# What Does This Site Ask of a Binder? Mutants of a Nanobody on YgiN

How do you hold a surface that is both greasy and charged? The target is the quinol monooxygenase YgiN from Cytophagales, perhaps only one domain of it. Its site offers nonpolar side chains (L16, I81, F86, L87, L102) beside basic ones (R18, K90, K94, K101), with the acidic D95 and E104 close by. A binder must bury grease against grease and still give each charge a suitable partner.

The binder is a nanobody. Every structure and every outcome here is computed; nothing has been measured in the laboratory.

Target sequence: MALSTEQAFSQPKPQLVRMAQIVVDPAQLEAYNAALKEEIDASIRLEPGVLTLYAMSEKDNPTHITILEIYADSAAYKAHIQTPHFLKYKTGTKDMVTSLKLVETVPLIPGMKIKE

Starting binder sequence: QVQLQESGGGLVQAGGSLTLSCAVSGLTLIIDGVGWFRQAPGKEREFVAAIELKGGRTYYTDSVKGRFTISRDNAKNTVFLQMNSLKPEDTAVYYCAASLFFDEDGYSSEEDVAYWGQGTQVTVSS

Here is the predicted structure of the unmutated complex.
């Protein structure tokens, strides 16, 4: 039972789960990774509705990045993309991202979360 | 932070043409794409067309391909939808939509629309 140590699962709204698949300009990879870290750290710290932003790169191809994104619901996602930290990331990395693919997903196991 | 102002709707005979405009202002650096959705009475809102602001790629729903053209001006602050060979089934309220994302496979979904215009009525009479 999954949202916090003291709360029962009280309202099973569909989580919004998606993947962002990103290709980064190799010359700007270090700067991109720093901007992404700042954005993710702020999102997790400040937004209860951002359940995970799990960023990873391909082992032998570090410019190819996938972010597993889990939001409590669509409203949480819409709030996230209006935050100052997201907008800073979006504007600051606009010329670093050479390709973006957003993959909408259906969770196979509803309510699943990364164990703490 | 981004404002969208539509114009150009109206009444037109079947087979006719109409141009919709969407003026985009405010913090436009955050917008990757601008497009049009439409909603006919009693139906869900549906995607019509979109244009990527940086690269100019365009996407259309199947029912308007070959008849509608989306474009932008050289100042990149106005997006146009040229609608030719209009049919009664094109009758709808047309909404300008600004999306934060425009991915490599085409237009973004309605879920990623961050800003909507107020809508403009297009009526195609037979």
């Amino acid at each position: 039972m999954a949202l916090s140590t003291e709360q029962a699962f009280s309202q099973p709204k569909p989580q919004l789960v998606r993947m962002a698949q990103i290709v980064v300009d190799p010359a700007q990879l270090e700067a991109y990774n720093a901007a992404l870290k700042e954005e993710i750290d702020a999102s997790i710290r400040l937004e209860p509705g951002v359940l995970t932003l799990y960023a990873m790169s391909e082992k032998d191809n570090p410019t190819h990045i996938t972010i597993l994104e889990i939001y409590a619901d669509s409203a949480a996602y819409k709030a996230h993309i209006q935050t100052p930290h997201f907008l800073k990331y979006k504007t600051g990395t606009k010329d670093m991202v050479t390709s973006l693919k957003l993959v909408e997903t259906v969770p196979l196991i509803p309510g699943m979360k990364i164990k703490e | 932070q981004v404002q969208l102002q539509e114009s150009g709707g109206g009444l037109v005979q079947a087979g006719g043409s109409l141009t919709l405009s969407c003026a985009v202002s405010g913090l436009t650096l955050i917008i990757d794409g601008v497009g049009w959705f439409r909603q006919a009475p009693g139906k869900e809102r549906e995607f019509v067309a979109a244009i990527e602001l940086k690269g100019g790629r365009t996407y259309y729903t199947d029912s308007v391909k070959g008849r509608f053209t989306i474009s932008r001006d050289n100042a990149k602050n106005t997006v146009f939808l040229q609608m030719n060979s209009l049919k009664p089934e094109d009758t709808a309220v047309y909404y300008c939509a600004a999306s934060l994302f425009f991915d490599e496979d085409g237009y973004s979904s309605e879920e990623d629309v961050a800003y909507w215009g107020q809508g403009t009525q297009v009526t195609v009479s037979s």

Residues are numbered sequentially along each chain, not by an antibody scheme. In the starting model, the binder's CDR1 (L29 to D32) lies along the target's K90, T91 and K94, while its long CDR3 (L100 to Y115) covers the greasy patch and reaches R18 and K101. Each mutant below is compared with the best design so far.

## 1. D32N

Hypothetically, would D32N make this binder worse at binding the target, or better?

Worse, by prediction. D32, in CDR1, forms salt bridges with the target's K90 and K94. N32 has no reliably modelled position, so no replacement contact can be named. The likely reason is charge: asparagine is polar but neutral, and cannot form a salt bridge with either lysine. The best design so far keeps D32.

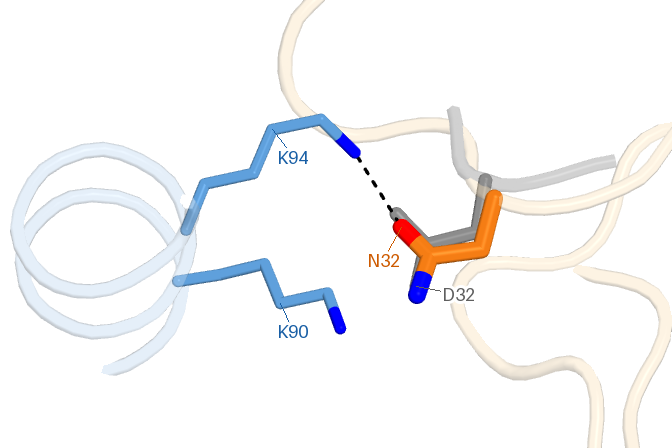
Close-up of D32N with the target's K90 and K94; the old side chain is gray, the new one orange and the target's residues blue. These views use one predicted model apiece and draw its polar contacts as dashes; the text follows the consensus of the predictions, so the two can differ.

## 2. D103T/E111N

Is binding gained or reduced with D103T/E111N?

Neither; predicted binding is about unchanged. Both residues are in CDR3. D103 packs against the target's L100 and K101, and its side chain hydrogen-bonds to the backbone of L102; T103 keeps only packing against L102. E111 packs against L16, whereas N111 makes just slight contact with Y77 and K78. The binder's L29 also loses its packing on T91 and K94. These losses would suggest a penalty, and the contacts don't explain why none is predicted. The best design so far stands.

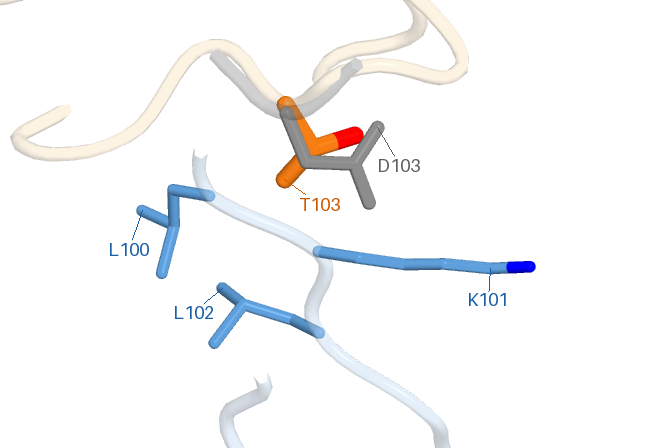
Close-up of D103T with the target's L100, K101 and L102.

## 3. E111D

Is there any binding benefit from E111D?

No benefit and no harm are predicted. The mutation keeps the negative charge on a shorter side chain. E111's packing against the target's L16 gives way to slight contact with Y77 and K78. Presumably the glutamate's contact with L16 is worth little, since an acidic group is a poor match for a greasy leucine. E111 stays.

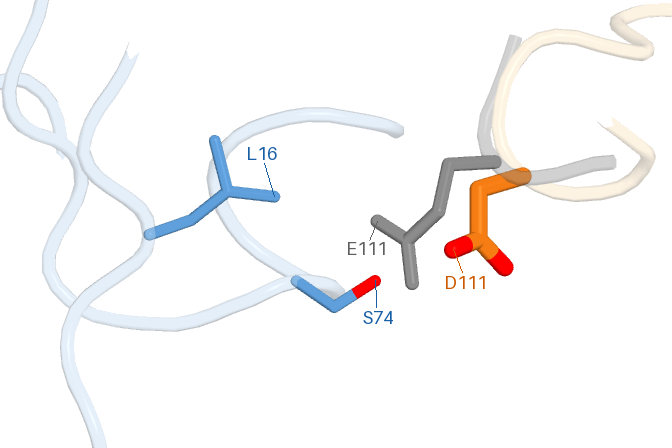
Close-up of E111D with the target's L16 and S74.

## 4. L100M/D112Q

Is it true, as a colleague thinks, that the L100M/D112Q mutant binds the target more poorly than the best design so far?

No, binding is predicted to be comparable. In CDR3, M100 keeps L100's packing on the target's I81 and F86, adds L87, and retains the backbone hydrogen bond to K90. D112 has a salt bridge with R18 and a hydrogen bond to Y77; Q112 hydrogen-bonds to R18, Y77 and E104 and packs on L102. Both replacements probably preserve the character of what they replace, one nonpolar, the other polar. Neither is carried forward.

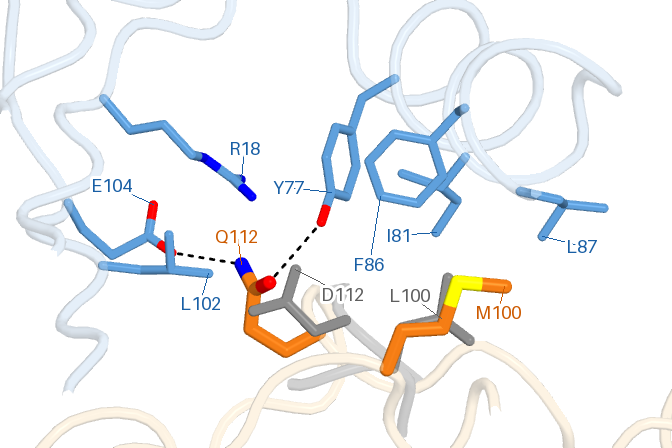
Close-up of L100M and D112Q with the target's R18, Y77, I81, F86, L87, L102 and E104.

## 5. A114N

Does A114N disrupt the binder's association with the target?

No, association is predicted to be unaffected. A114, late in CDR3, makes only slight contact with the target's Q82, and N114 makes equally slight contact with Y77 and I81. Elsewhere, small gains, such as K54 hydrogen-bonding to the backbone of K94, accompany small losses, such as L29's packing on T91 and K94. A side chain that touches so little probably has little to offer or to lose. A114 stays.

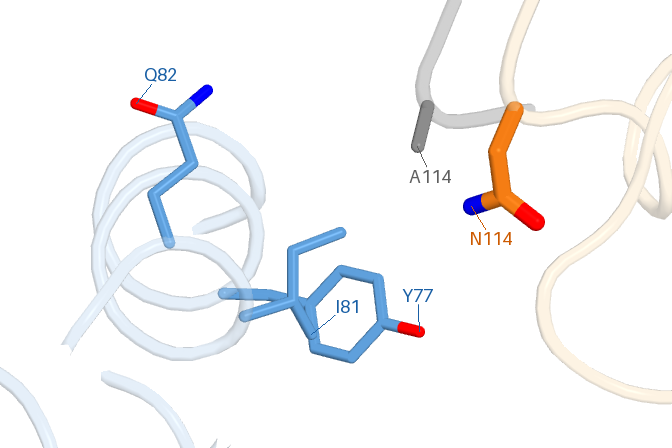
Close-up of A114N with the target's Y77, I81 and Q82.

## 6. F101K/S109N

Hypothetically, would F101K/S109N make the binder worse at binding, or better?

Far worse, by prediction. In CDR3, F101 packs against the target's F86, L100 and L102, and S109 hydrogen-bonds to E104. Neither K101 nor N109 has a dependable modelled position. A charged lysine is plausibly a poor tenant for a greasy spot, but the two mutations come together, so the blame can't be divided. The best design so far is unchanged.

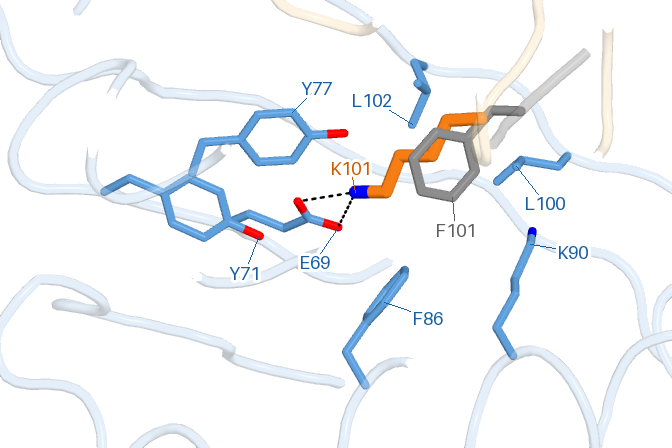
Close-up of F101K with the target's E69, Y71, Y77, F86, K90, L100 and L102.

## 7. A114T

Is binding gained or reduced with A114T?

Neither; it is predicted to be about the same. Slight contact with the target's Q82 becomes slight contact with I81. The binder's F101 gains packing on I81, while D112 loses its hydrogen bond to Y77. As with A114N, the side chain probably sits too loosely against the target to matter much. A114 remains.

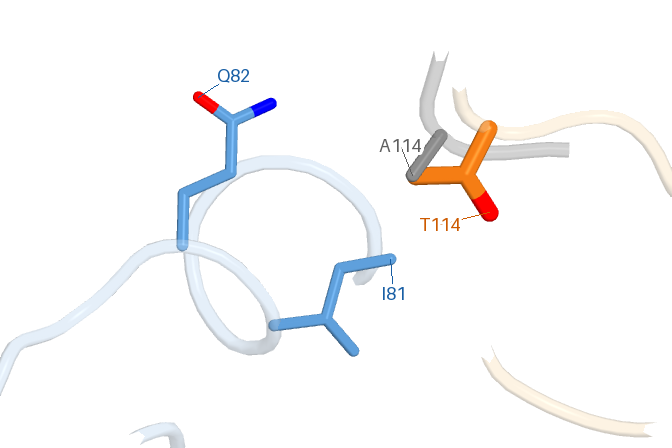
Close-up of A114T with the target's I81 and Q82.

## 8. G33A

Is there any binding benefit from G33A?

Yes, a predicted benefit. Residue 33, in CDR1, has no steady contact with the target either before or after, so any effect must be indirect. Nearby, I30 and F101 gain packing on the target's K90 and E111 gains packing on Y77, while L29 loses K94. These shifts are modest and don't settle the cause. G33A is carried forward into the best design so far.

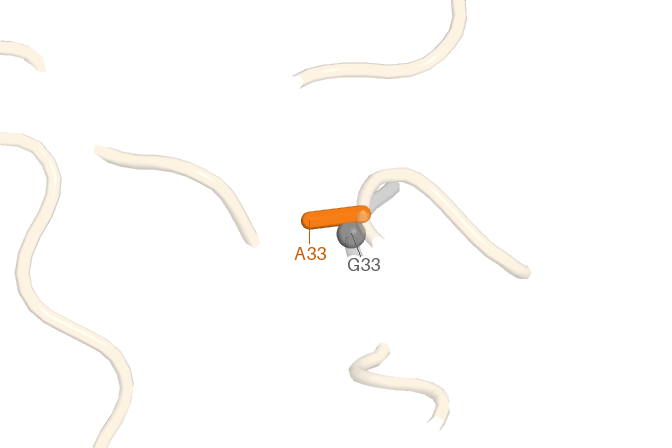
Close-up of G33A, where no target residue is close enough to be drawn.

## 9. I31L/L100G

Is it true, as a colleague thinks, that the I31L/L100G mutant binds more poorly than the best design so far?

Yes, the prediction agrees with the colleague. L31 keeps the backbone hydrogen bond to the target's K94 that I31 makes. G100 keeps the backbone hydrogen bond to K90 but loses L100's packing on I81 and F86. Glycine has no side chain to cover that greasy surface, which probably hurts, though the pair was not separated. Neither mutation is kept.

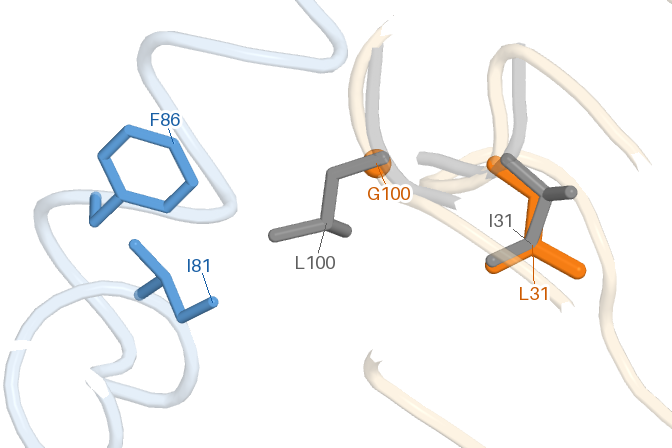
Close-up of L100G and I31L with the target's I81 and F86.

## 10. F101W

Does F101W disrupt the binder's association with the target?

No, association is predicted to be unaffected. F101 now packs on the target's K90, L100 and L102. W101 keeps all three, adds F86, and gains a hydrogen bond to Y77. The larger aromatic evidently fits the same role, but the extra contacts bring no predicted gain. F101 stays.

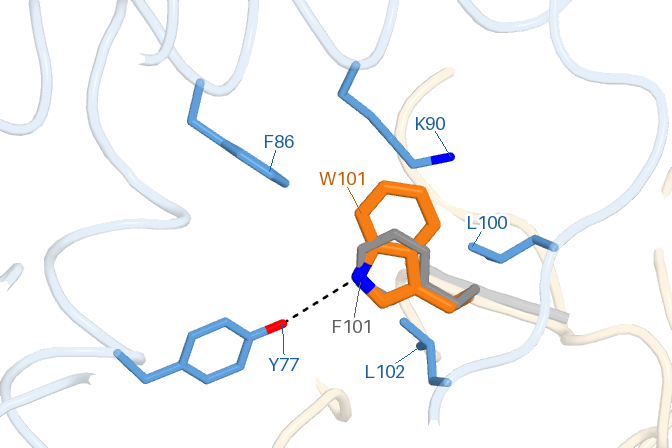
Close-up of F101W with the target's Y77, F86, K90, L100 and L102.

## 11. I30A

Hypothetically, would I30A make the binder worse at binding, or better?

Better, by prediction. I30, in CDR1, packs on the target's L87 and K90; A30 only grazes L87, K90 and T91. The binder's E111 also loses its packing on L16. On contacts alone this looks like a loss, so they don't explain the result. I30A joins G33A in the best design so far.

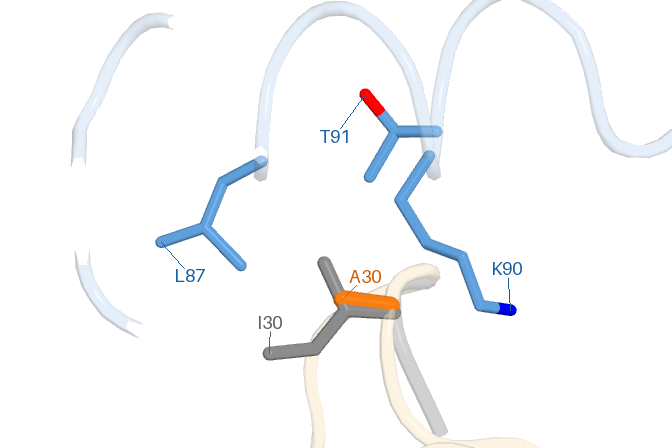
Close-up of I30A with the target's L87, K90 and T91.

## 12. G106Q

Is binding gained or reduced with G106Q?

Reduced, by prediction. G106, in CDR3, has no steady contact with the target, whereas Q106 packs on L102. Yet three contacts disappear elsewhere: K54's salt bridge with D95, D103's packing on the target's L100, and the hydrogen bond from the binder's E104 to S99. The larger side chain may cost more by disturbing its surroundings than it earns. G106 stays.

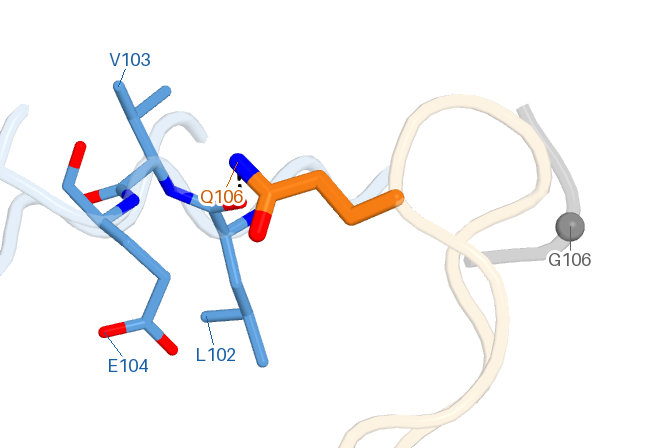
Close-up of G106Q, with the old binder laid onto the new pose and the target's L102, V103 and E104 drawn.

## 13. D32Y

Is there any binding benefit from D32Y?

None; it is a large predicted liability. D32's salt bridges with the target's K90 and K94 vanish, and Y32 merely brushes L87. The backbone hydrogen bonds from L29 and I31 to K94 go too, despite some new packing by both residues. As with D32N, the likely root is the lost negative charge facing two lysines. D32 remains.

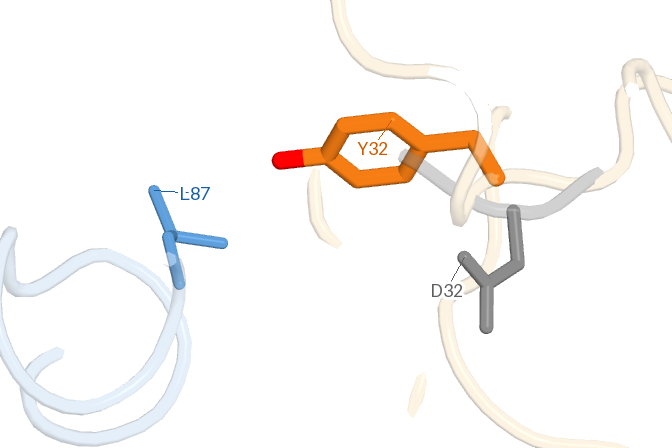
Close-up of D32Y, with the old binder laid onto the new pose and the target's L87 drawn.

## 14. D112Y

Is it true, as a colleague thinks, that the D112Y mutant binds more poorly than the best design so far?

Yes, it is predicted to bind more poorly. D112 has a salt bridge with the target's R18 and both hydrogen-bonds to and packs on Y77. Y112 packs on R18, Y77 and L102 but has neither the salt bridge nor the hydrogen bond. Packing probably cannot replace those polar links, which Q112 largely kept in the earlier double mutant. D112 stays.

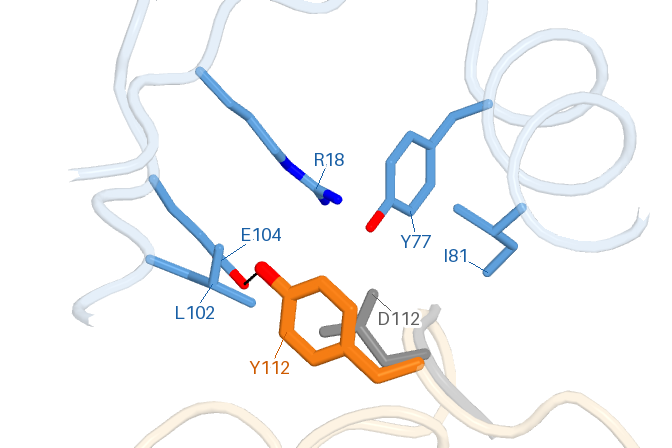
Close-up of D112Y with the target's R18, Y77, I81, L102 and E104.

## 15. I31D/F101M

Does I31D/F101M disrupt the binder's association with the target?

Yes, association is predicted to be severely disrupted. I31 makes a backbone hydrogen bond to the target's K94, and F101 packs on F86, K90, L100 and L102. Neither D31 nor M101 can be placed reliably. The loss of F101's aromatic ring may contribute, but the two effects can't be separated. The best design so far is unchanged.

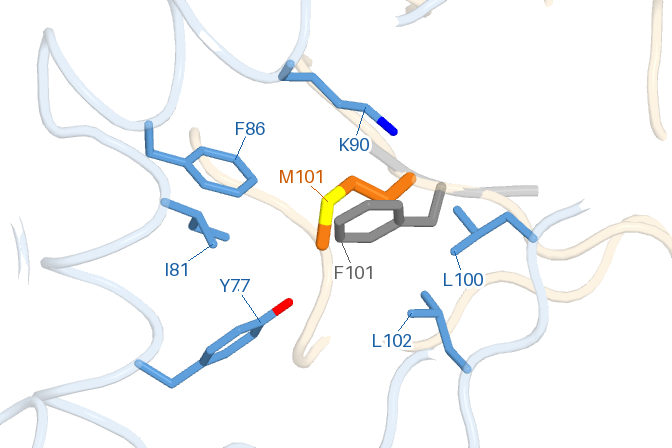
Close-up of F101M with the target's Y77, I81, F86, K90, L100 and L102.

## 16. L29A/E111L

Hypothetically, would L29A/E111L make the binder worse at binding, or better?

Better, by prediction. A29 keeps L29's packing on the target's T91 and its backbone hydrogen bond to K94. E111 hydrogen-bonds to S74 and packs on Y77; L111 gives up S74, keeps Y77 and adds L16, and the backbone hydrogen bond to K78 survives. A greasy leucine plausibly suits L16, but the credit can't be assigned to either mutation. Both are carried forward.

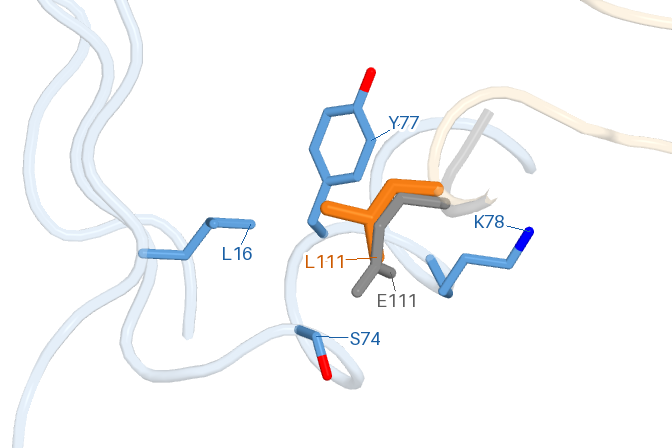
Close-up of E111L with the target's L16, S74, Y77 and K78.

## 17. L100P/F101V

Is binding gained or reduced with L100P/F101V?

Reduced, by prediction. P100 keeps packing on the target's I81 and the backbone hydrogen bond to K90, but loses F86. V101 packs on F86 and L102, without F101's contacts to K90 and L100. The binder's L111 also loses its backbone hydrogen bond to K78. The smaller side chain at 101 probably covers less surface, though the pair leaves each share unknown. Neither mutation is kept.

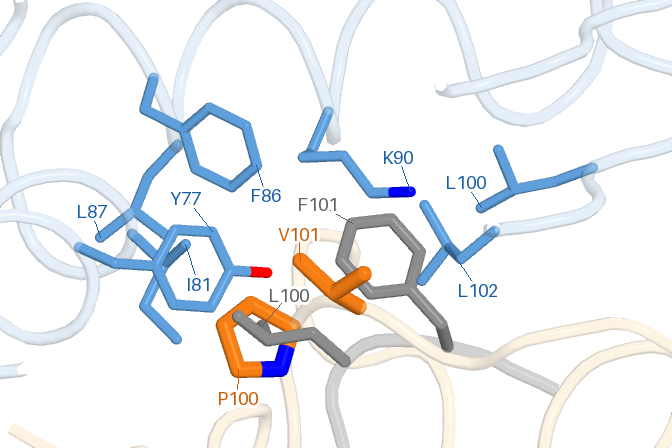
Close-up of F101V and L100P with the target's Y77, I81, F86, L87, K90, L100 and L102.

## The design that remains

The overall best is the mutant from problem 16, which carries L29A/I30A/G33A/E111L. It is predicted to bind far better than the starting design.

Final binder sequence: QVQLQESGGGLVQAGGSLTLSCAVSGLTAAIDAVGWFRQAPGKEREFVAAIELKGGRTYYTDSVKGRFTISRDNAKNTVFLQMNSLKPEDTAVYYCAASLFFDEDGYSSELDVAYWGQGTQVTVSS

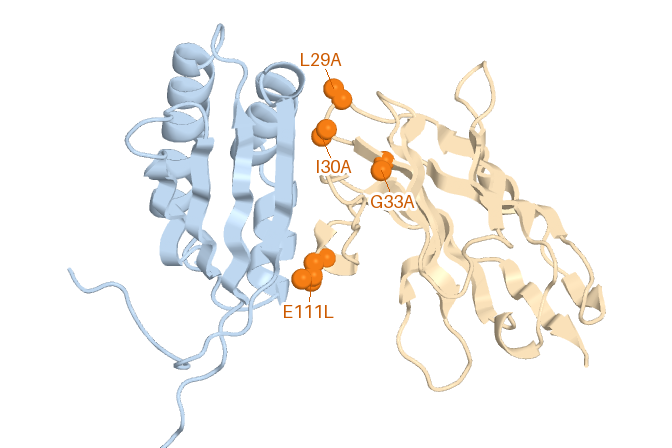
The whole final complex, with the target pale blue, the binder pale orange and the side chains that differ from the start shown as orange spheres.

## What this target wants from a binder

The predictions favor an acidic residue at binder position 32, facing the target's K90 and K94: asparagine and tyrosine, each tested alone, both lose ground. At 112, beside R18 and Y77, they favor a side chain that keeps polar links. Aspartate does this, glutamine seems to manage it alongside L100M, and tyrosine alone does not.

Position 101 calls for a flat aromatic over the target's F86, L100 and L102. Phenylalanine and tryptophan are predicted to be equivalent, while lysine, methionine and valine all appear in weaker mutants, each with a partner mutation that shares the blame. Position 100 seems to need a nonpolar side chain against I81 and F86: methionine holds up in a pair, whereas glycine and proline sit in pairs that fall.

In CDR1, small residues serve well. Alanine is favored at 30 and 33, and at 29 it belongs to a favorable pair. Leucine at 111, from that same pair, suits L16 and Y77, while aspartate there changes nothing. Position 114 is tolerant.

What should be avoided? Removing the charge at 32, trading the polar links at 112 for packing alone, and adding bulk at G106. A charged side chain at 101 also looks unwise, though that case was never isolated. Contact counting alone is a poor guide: I30A sheds contacts and is still predicted to improve binding.